The target was a terminase, possibly just one domain of it.

Target sequence: MSQPSSPDYTPREYFRSYHARDKRWACIVAHRRAGKTVATVFDLLTCALGTKKANARYAYIAPYYSQAKAVAWDYLKRFSAPVAAKVIESELSVELFNGSRVRLFGADNPDALRGIYLDGVVLDEYGDQRPTVWGEIIRPLLTDRKGWATFIGTP

Starting binder: DEETVTFNLKGTPDPNDPDLNTWPLVIVMEPEDPDDDDDVDGATATIEWTLPNGEVRTITVTLVDGVAVVEIFDAIDLLTIRLRRPER

In silico complex, binder last:
């Protein structure tokens, strides 16, 4: 199933297989100029728009909250603008007209993640995140929804 | 010179969802000098990970135009990706 592109993003050829993936986990290892942040934010939004699940929830998680905001928030707002119902700056969260939400988090405050559920997650710079945050906090949030995860690293 | 990323995947294969046992790894290497596209022709990636039985699996692939897509199976602990540029 092909993914539509937004007016502001044309997928790089080398991310087409990522966007067309049929597995729940995926890894991306790419240099900074490869566009992996843009590709994964676009993927989050495409999944959030295309899901048939009610009240789907998605997260982008960097090692630090400030880092997630610096690298992904403007892309998330820009790409979601045609379909956003709410933008909540204080939570770095966008709710789409279909009820899906995409929200940014830092792995440095994992308590903010407790008690939610996730249909998909991007773990940016995963090598800089504590692996217990993934294994003990994030992975369980994906279980009931059979959510997906993408792990990103920069060489 | 090698460039390395290591992930500590605290993930164990899930017998209730076998799709969690196999997943893609997309590797993209860019030239160090954006004006020198030859910097990545023939680059290699060596990928190494631990299996549940404690054995270590290693594969090496050649990047095509700086890109490889590889299938990872049963990674439970460290996943290491080592990128090596071709000699000039």
């Amino acid at each position: 199933m092909s993914q539509p592109s937004s007016p502001d993003y044309t997928p790089r050829e080398y991310f087409r297989s990522y966007h067309a993936r049929d597995k729940r986990w995926a890894c991306i290892v790419a240099h900074r100029r490869a566009g992996k942040t843009v590709a994964t934010v676009f993927d989050l939004l495409t999944c959030a728009l295309g899901t048939k699940k009610a009240n789907a929830r998605y997260a982008y998680i960097a090692p630090y909250y400030s880092q997630a905001k610096a690298v992904a928030w403007d892309y998330l707002k820009r790409f979601s603008a045609p379909v956003a119902a709410k933008v909540i700056e204080s939570e770095l969260s966008v709710e789409l007209f279909n009820g899906s939400r995409v929200r940014l988090f830092g792995a440095d405050n994992p308590d903010a993640l407790r008690g939610i559920y996730l249909d998909g997650v991007v773990l940016d710079e995963y090598g800089d995140q504590r692996p217990t945050v993934w294994g003990e906090i994030i992975r369980p949030l994906l279980t009931d929804r059979k959510g997906w995860a993408t792990f990103i690293g920069t060489p | 010179d090698e460039e390395t990323v290591t992930f500590n995947l605290k993930g164990t294969p899930d017998p209730n969802d076998p799709d969690l046992n196999t997943w893609p790894l997309v590797i993209v290497m860019e030239p160090e000098d954006p004006d020198d596209d030859d910097d990545v022709d023939g680059a290699t990636a060596t990928i190494e990970w631990t299996l549940p039985n404690g054995e270590v699996r290693t594969i090496t692939v050649t990047l095509v135009d700086g890109v490889a897509v590889v299938e990872i199976f049963d990674a439970i602990d460290l996943l290491t990706i080592r990128l090596r540029r071709p000699e000039r």

The structures and binding outcomes below all came from computational prediction, not measurement.

## Variant 1

Lys10Ile + Pro31Asp was predicted to bind about as strongly as the starting binder, which remained the template. Binder loop residue Ile10 kept lysine's contact with target Pro131 and added a backbone hydrogen bond to target Trp134. Asp31 lost proline's backbone bond to target Arg33, so gain and loss may have cancelled.

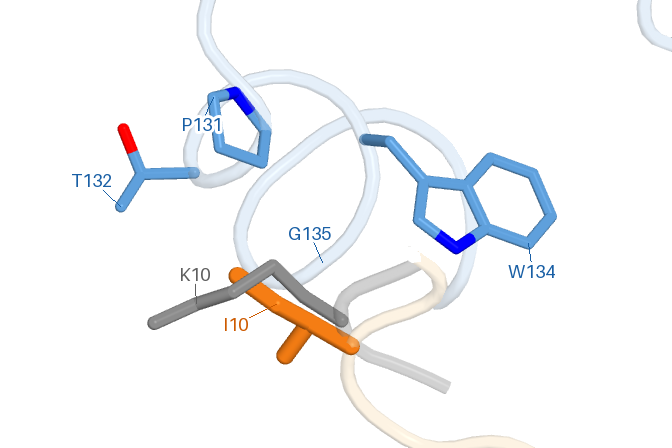
Lys10Ile near target Pro131 and Trp134, with the old side chain gray, the new one orange and target residues blue. The close-ups each come from a single predicted structure, whose polar contacts are dashed; the description keeps to bonds found in a majority of the models.

## Variant 2

For predicted binding, Asn8Leu + Trp23Ser was inconsequential. Leu8, in the binder's first strand, preserved the contacts with target Tyr126 and Pro131. In the second strand, Ser23 gave up tryptophan's packing against target Trp25 and Cys27 but paired with the Trp25 backbone, perhaps compensating for the missing ring.

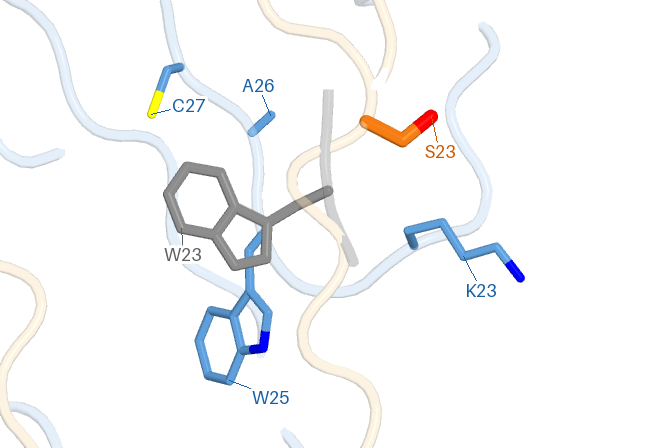
Trp23Ser with target Lys23, Trp25 and Cys27.

## Variant 3

Carrying Glu32Lys + Leu83Phe, the binder was expected to perform much like the template. Phe83, in its sixth strand, reached beyond target Pro155 to Val29 and His31, though some packing was lost elsewhere. Loop residue 32 had only grazed target Arg33 and now had no stable partner.

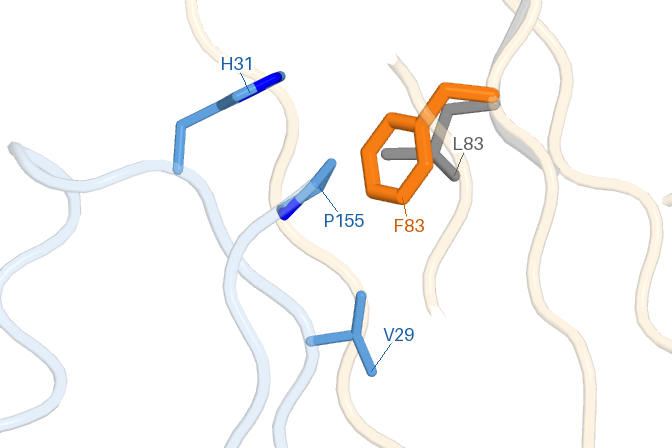
Leu83Phe with target Val29, His31 and Pro155.

## Variant 4

With Glu30Asp + Pro31Glu in place, computed binding stayed level. The shorter Asp30 traded a hydrogen bond to target Tyr14 for a salt bridge with target Arg33, apparently an even exchange. Glu31 kept this loop's backbone bond to Arg33, which needed no particular side chain.

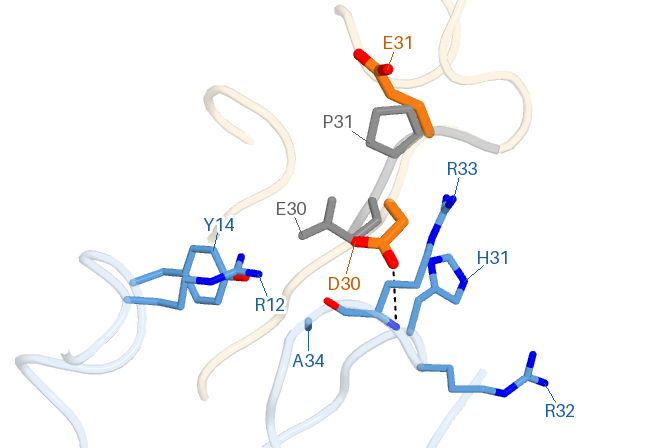
Glu30Asp + Pro31Glu with target Tyr14, His31 and Arg33.

## Variant 5

Leu9Arg + Leu20Tyr was a predicted setback and was dropped. Both edits were in a binder loop. Tyr20 stayed against target Trp25 and exchanged target Arg24 for a hydrogen bond to Arg139. Arg9 kept target Phe151 and added Tyr126. Placing a charge against those rings may have cost more than the new contacts returned.

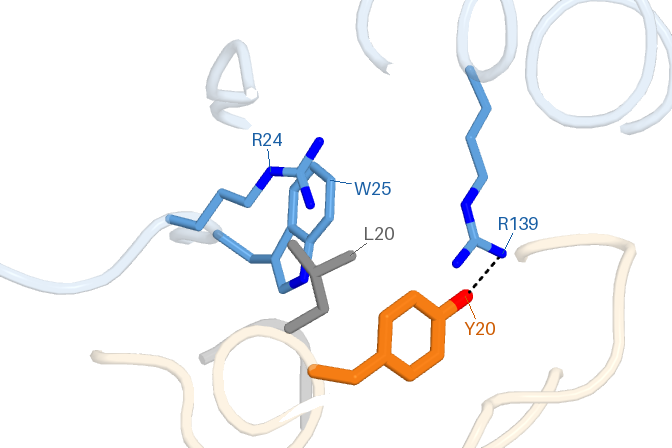
Leu20Tyr with target Arg24, Trp25 and Arg139.

## Variant 6

Asp19Asn + Glu32Asp was modelled as binding about as well as the template. Both loop positions were peripheral: Asn19 only brushed target Lys23 and Arg24, and Asp32 had no lasting contact. The salt bridge between binder Asp17 and target Arg24 disappeared without evident cost.

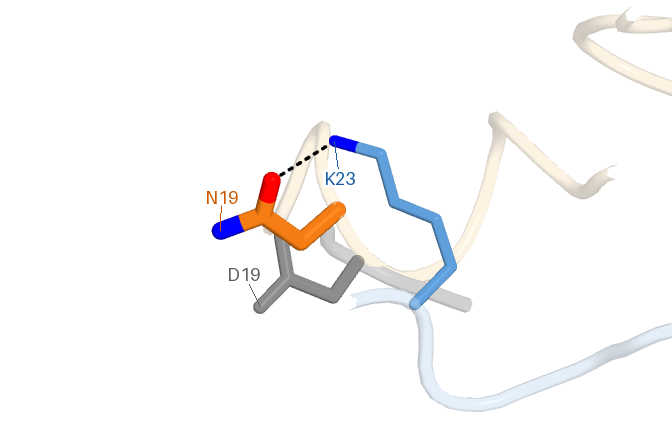
Asp19Asn beside target Lys23.

## Variant 7

Asp19Gln + Val28Gln made little difference to predicted binding. The longer Gln19 reached target Arg24 and the Asp22 backbone. In the second strand, Gln28 kept target Tyr14 and Ala30 but lost valine's contacts with Phe15 and Ala34, suggesting a looser fit to this nonpolar patch, possibly offset by the loop.

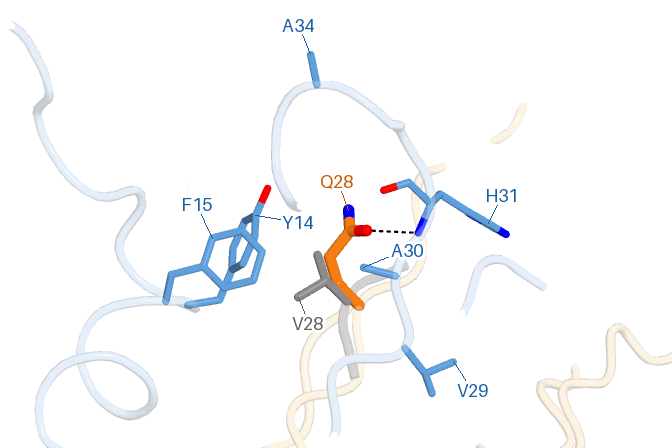
Val28Gln with target Tyr14, Phe15, Ala30 and Ala34.

## Variant 8

Carrying Asp19Asn + Arg85Leu, the binder was expected to be weaker, so the template stayed. Asn19 again skimmed target Lys23, while Leu85 lost arginine's faint contact with target His31. Since variant 6 tolerated Asn19, suspicion fell on Leu85, but so marginal a contact hardly explained the result.

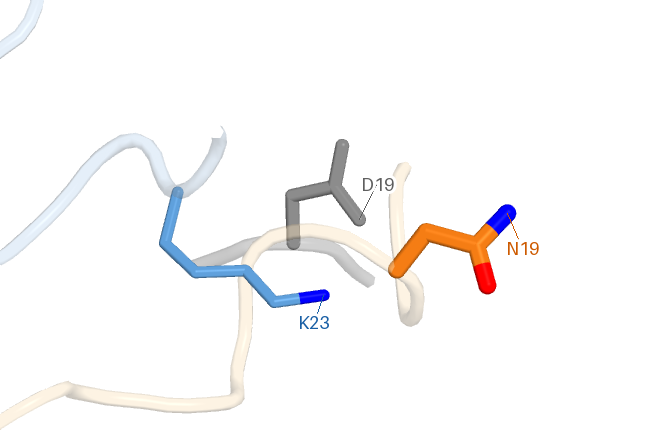
Asp19Asn next to target Lys23.

## Variant 9

With Asn8Thr + Pro24Leu in place, predicted binding rose, and this became the template. Thr8 kept asparagine's contacts. Leu24, in the second strand, reached target Arg21 and paired with the backbone of target Trp25 as well as Cys27. Proline lacks a backbone NH, so replacing it plausibly extended the strand pairing, although neither edit was tried alone. Binder Val69 and Glu71 also gained contacts, while Val28 lost some.

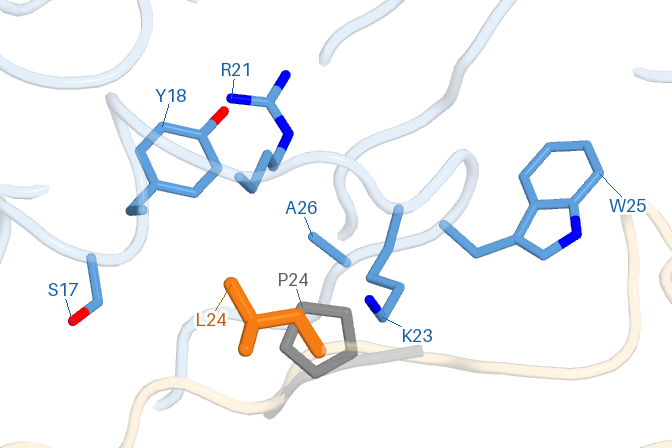
Pro24Leu with target Arg21, Lys23 and Trp25.

## Variant 10

Phe7Gln + Val67Ile was a step back in predicted binding and was discarded. In the first strand, Phe7 had rested against target Cys27, Val29, Tyr126, Phe151, Ile152 and Gly153. Polar Gln7 scarcely engaged this largely hydrophobic surface, and neighboring Thr8 lost its contacts too. Ile67 still met target Tyr14, making the missing ring the likelier cause.

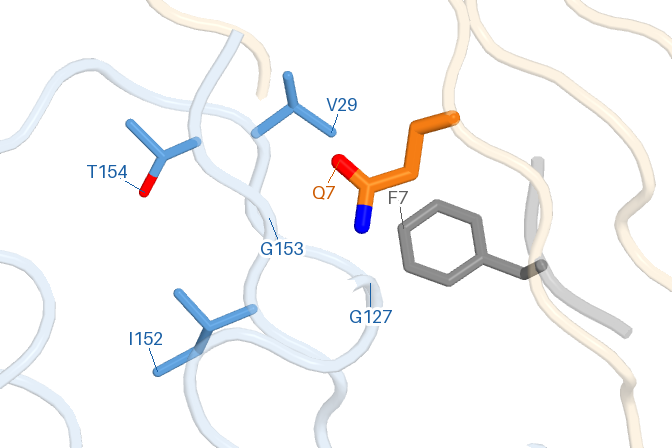
Phe7Gln with target Val29, Ile152 and Gly153, the old binder overlaid on the new pose.

## Variant 11

Thr22Lys + Val28Ile was predicted to bind more strongly and became the template. Lys22 stayed against target Lys23 and added backbone pairing with target Trp25. At the strand's other end, the larger Ile28 kept target Tyr14 and picked up Phe15 and Ala30, although binder Val26 lost Phe15. Better pairing, fuller nonpolar packing or both could have been responsible.

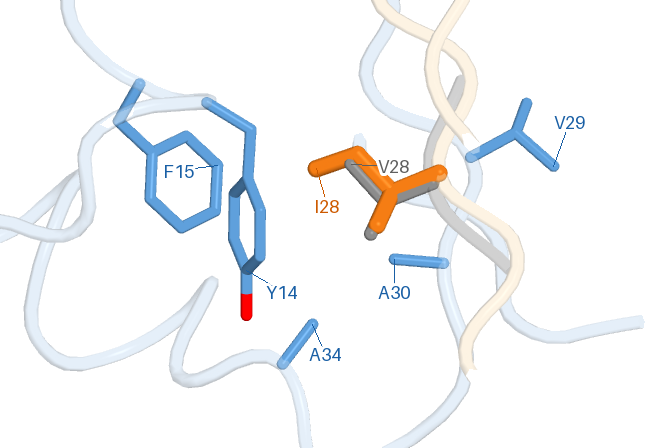
Val28Ile with target Tyr14, Phe15 and Ala30.

## Variant 12

For computed binding, Thr6Pro + Asp38Ser was very harmful, and it was rejected. Neither original residue had a stable target contact. With Pro6 in the first strand, however, binder Thr8 and Leu9 lost their backbone bonds to target Tyr126 and Trp134. Proline's constrained backbone probably distorted the strand, though loop residue Ser38 could not be ruled out.

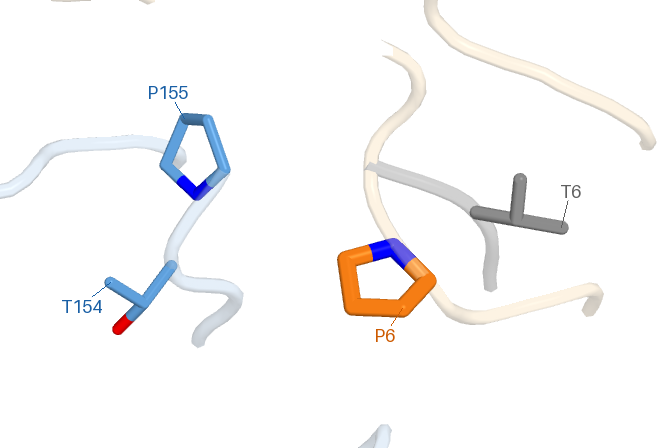
Thr6Pro near target Thr154 and Pro155.

## Variant 13

Carrying Leu9Arg + Lys22Met, the binder was predicted to be weaker, and the template stood. Met22 reproduced lysine's contacts. Arg9 lay against target Trp134 and Phe151 but lost leucine's backbone bond to Trp134. Together with variant 5, this suggested that arginine suited the aromatic site poorly.

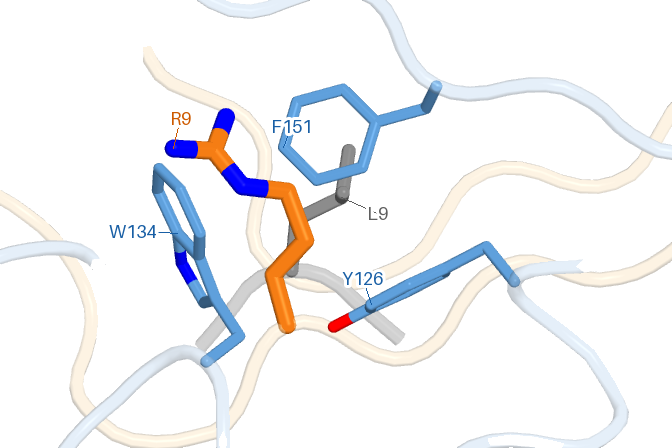
Leu9Arg with target Tyr126, Trp134 and Phe151.

## Variant 14

With Phe7Val + Asp19Leu in place, modelled binding fell, so neither was kept. Val7 retained only target Tyr126, suggesting that this site needed size as well as hydrophobicity. Leu19 may have contributed, since it lost the contacts that Asp19 made with target Arg24 and Trp25 in this template.

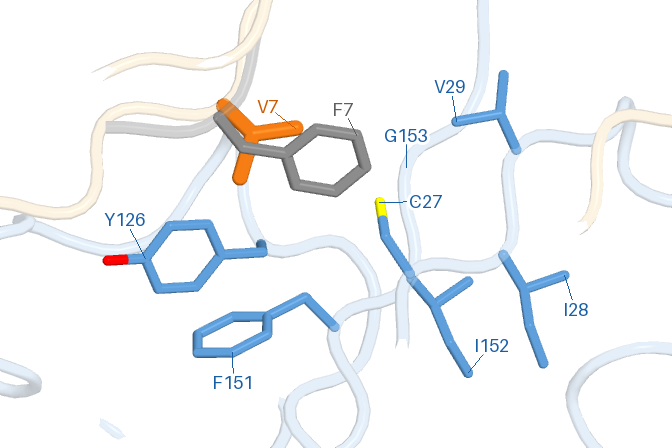
Phe7Val with target Cys27, Val29, Tyr126 and Phe151.

## Variant 15

Glu3Val + Asp17Thr was predicted to be a wash. Val3, early in the first strand, kept target Pro155 but lost the hydrogen bond to target His31. Thr17 gave up the salt bridge with target Arg24. These polar links seemed dispensable, though new contacts from binder Thr12 may have compensated.

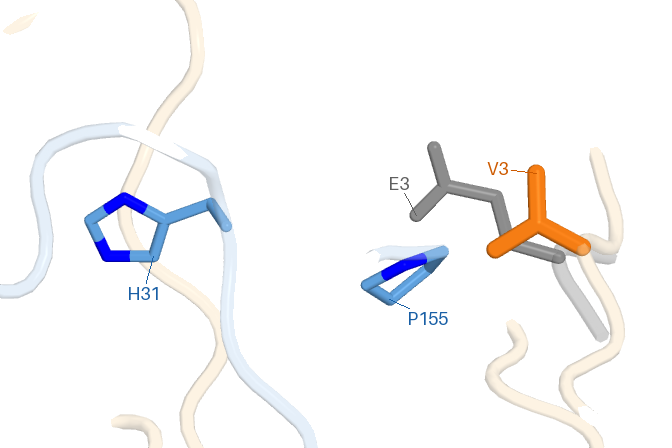
Glu3Val with target His31 and Pro155.

## Variant 16

Lys22Phe + Glu30Asp was computed to bind about as strongly as the template. Phe22 exchanged backbone pairing with target Trp25 for side-chain packing against target Trp25, Cys27 and Phe151. Asp30 lost glutamate's links to target Arg12 and Tyr14. The added hydrophobic contact may have balanced the polar losses.

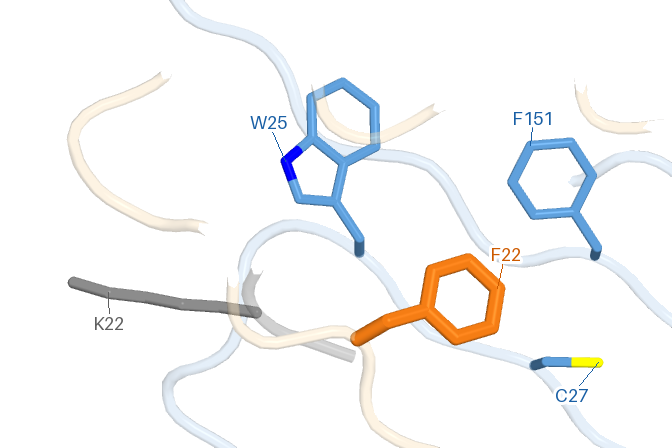
Lys22Phe with target Trp25, Cys27 and Phe151, the old binder overlaid on the new pose.

## Variant 17

Pro13Lys + Val67Leu had little effect on predicted binding. Loop position 13 had no lasting target contact either way. Leu67, in the fifth strand, met target Tyr14 as valine had, so that ring apparently accepted either aliphatic partner.

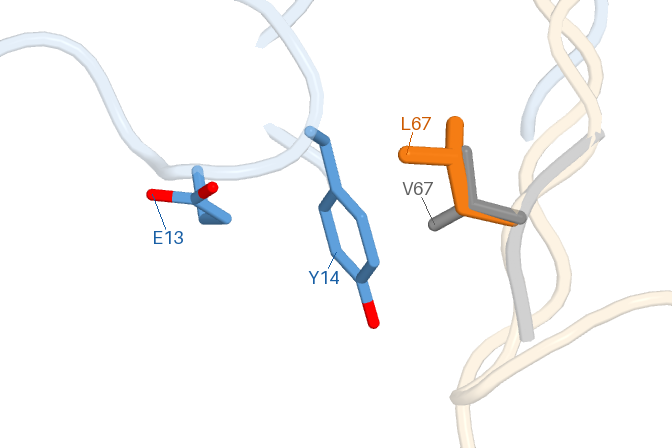
Val67Leu with target Glu13 and Tyr14.

## Variant 18

Carrying Leu20Ile + Val26Met, the binder was expected to match the template, which was retained. Met26 kept its backbone pairing and reached target Tyr14, Phe15 and Tyr18. Ile20 kept its backbone bond to target Trp25 but lost the side-chain packing there, perhaps cancelling any gain.

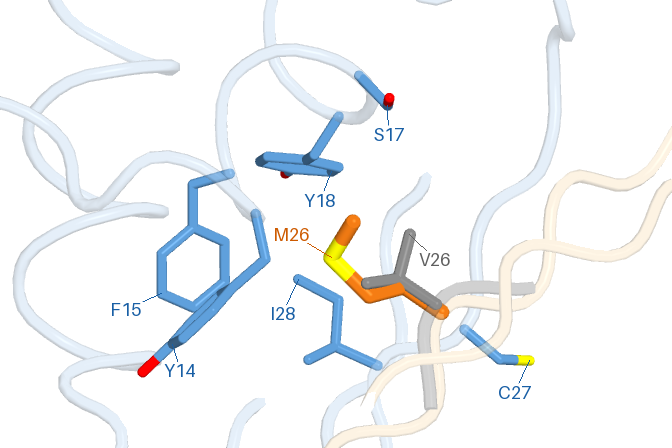
Val26Met with target Tyr14, Phe15 and Tyr18.

## What the predictions favored

The best design was variant 11, carrying Asn8Thr + Thr22Lys + Pro24Leu + Val28Ile. Its predicted binding was far better than the starting binder's, with a confidently modelled interface.

Final binder: DEETVTFTLKGTPDPNDPDLNKWLLVIIMEPEDPDDDDDVDGATATIEWTLPNGEVRTITVTLVDGVAVVEIFDAIDLLTIRLRRPER

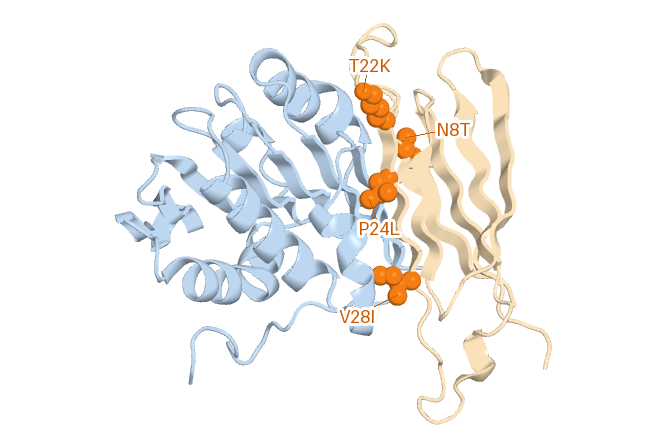
The final complex, with the target pale blue, the binder pale orange and changed side chains as orange spheres.

The predictions favored a binder strand, residues 22 to 28, pairing with the target backbone at Trp25, Cys27 and Val29. Leucine at binder position 24 and isoleucine at 28, facing target Tyr14 and Phe15, featured in the gains, each alongside another edit. The other apparent anchor was a large hydrophobic ring at binder position 7, with leucine at 9 against target Phe151. Position 8 bonded through its backbone and accepted several side chains, while peripheral salt bridges seemed negotiable.

Though the edits always came in pairs, the predictions argued against proline at binder positions 6 and 24, a small or polar side chain at 7, arginine at 9 and, more tentatively, leucine at 85.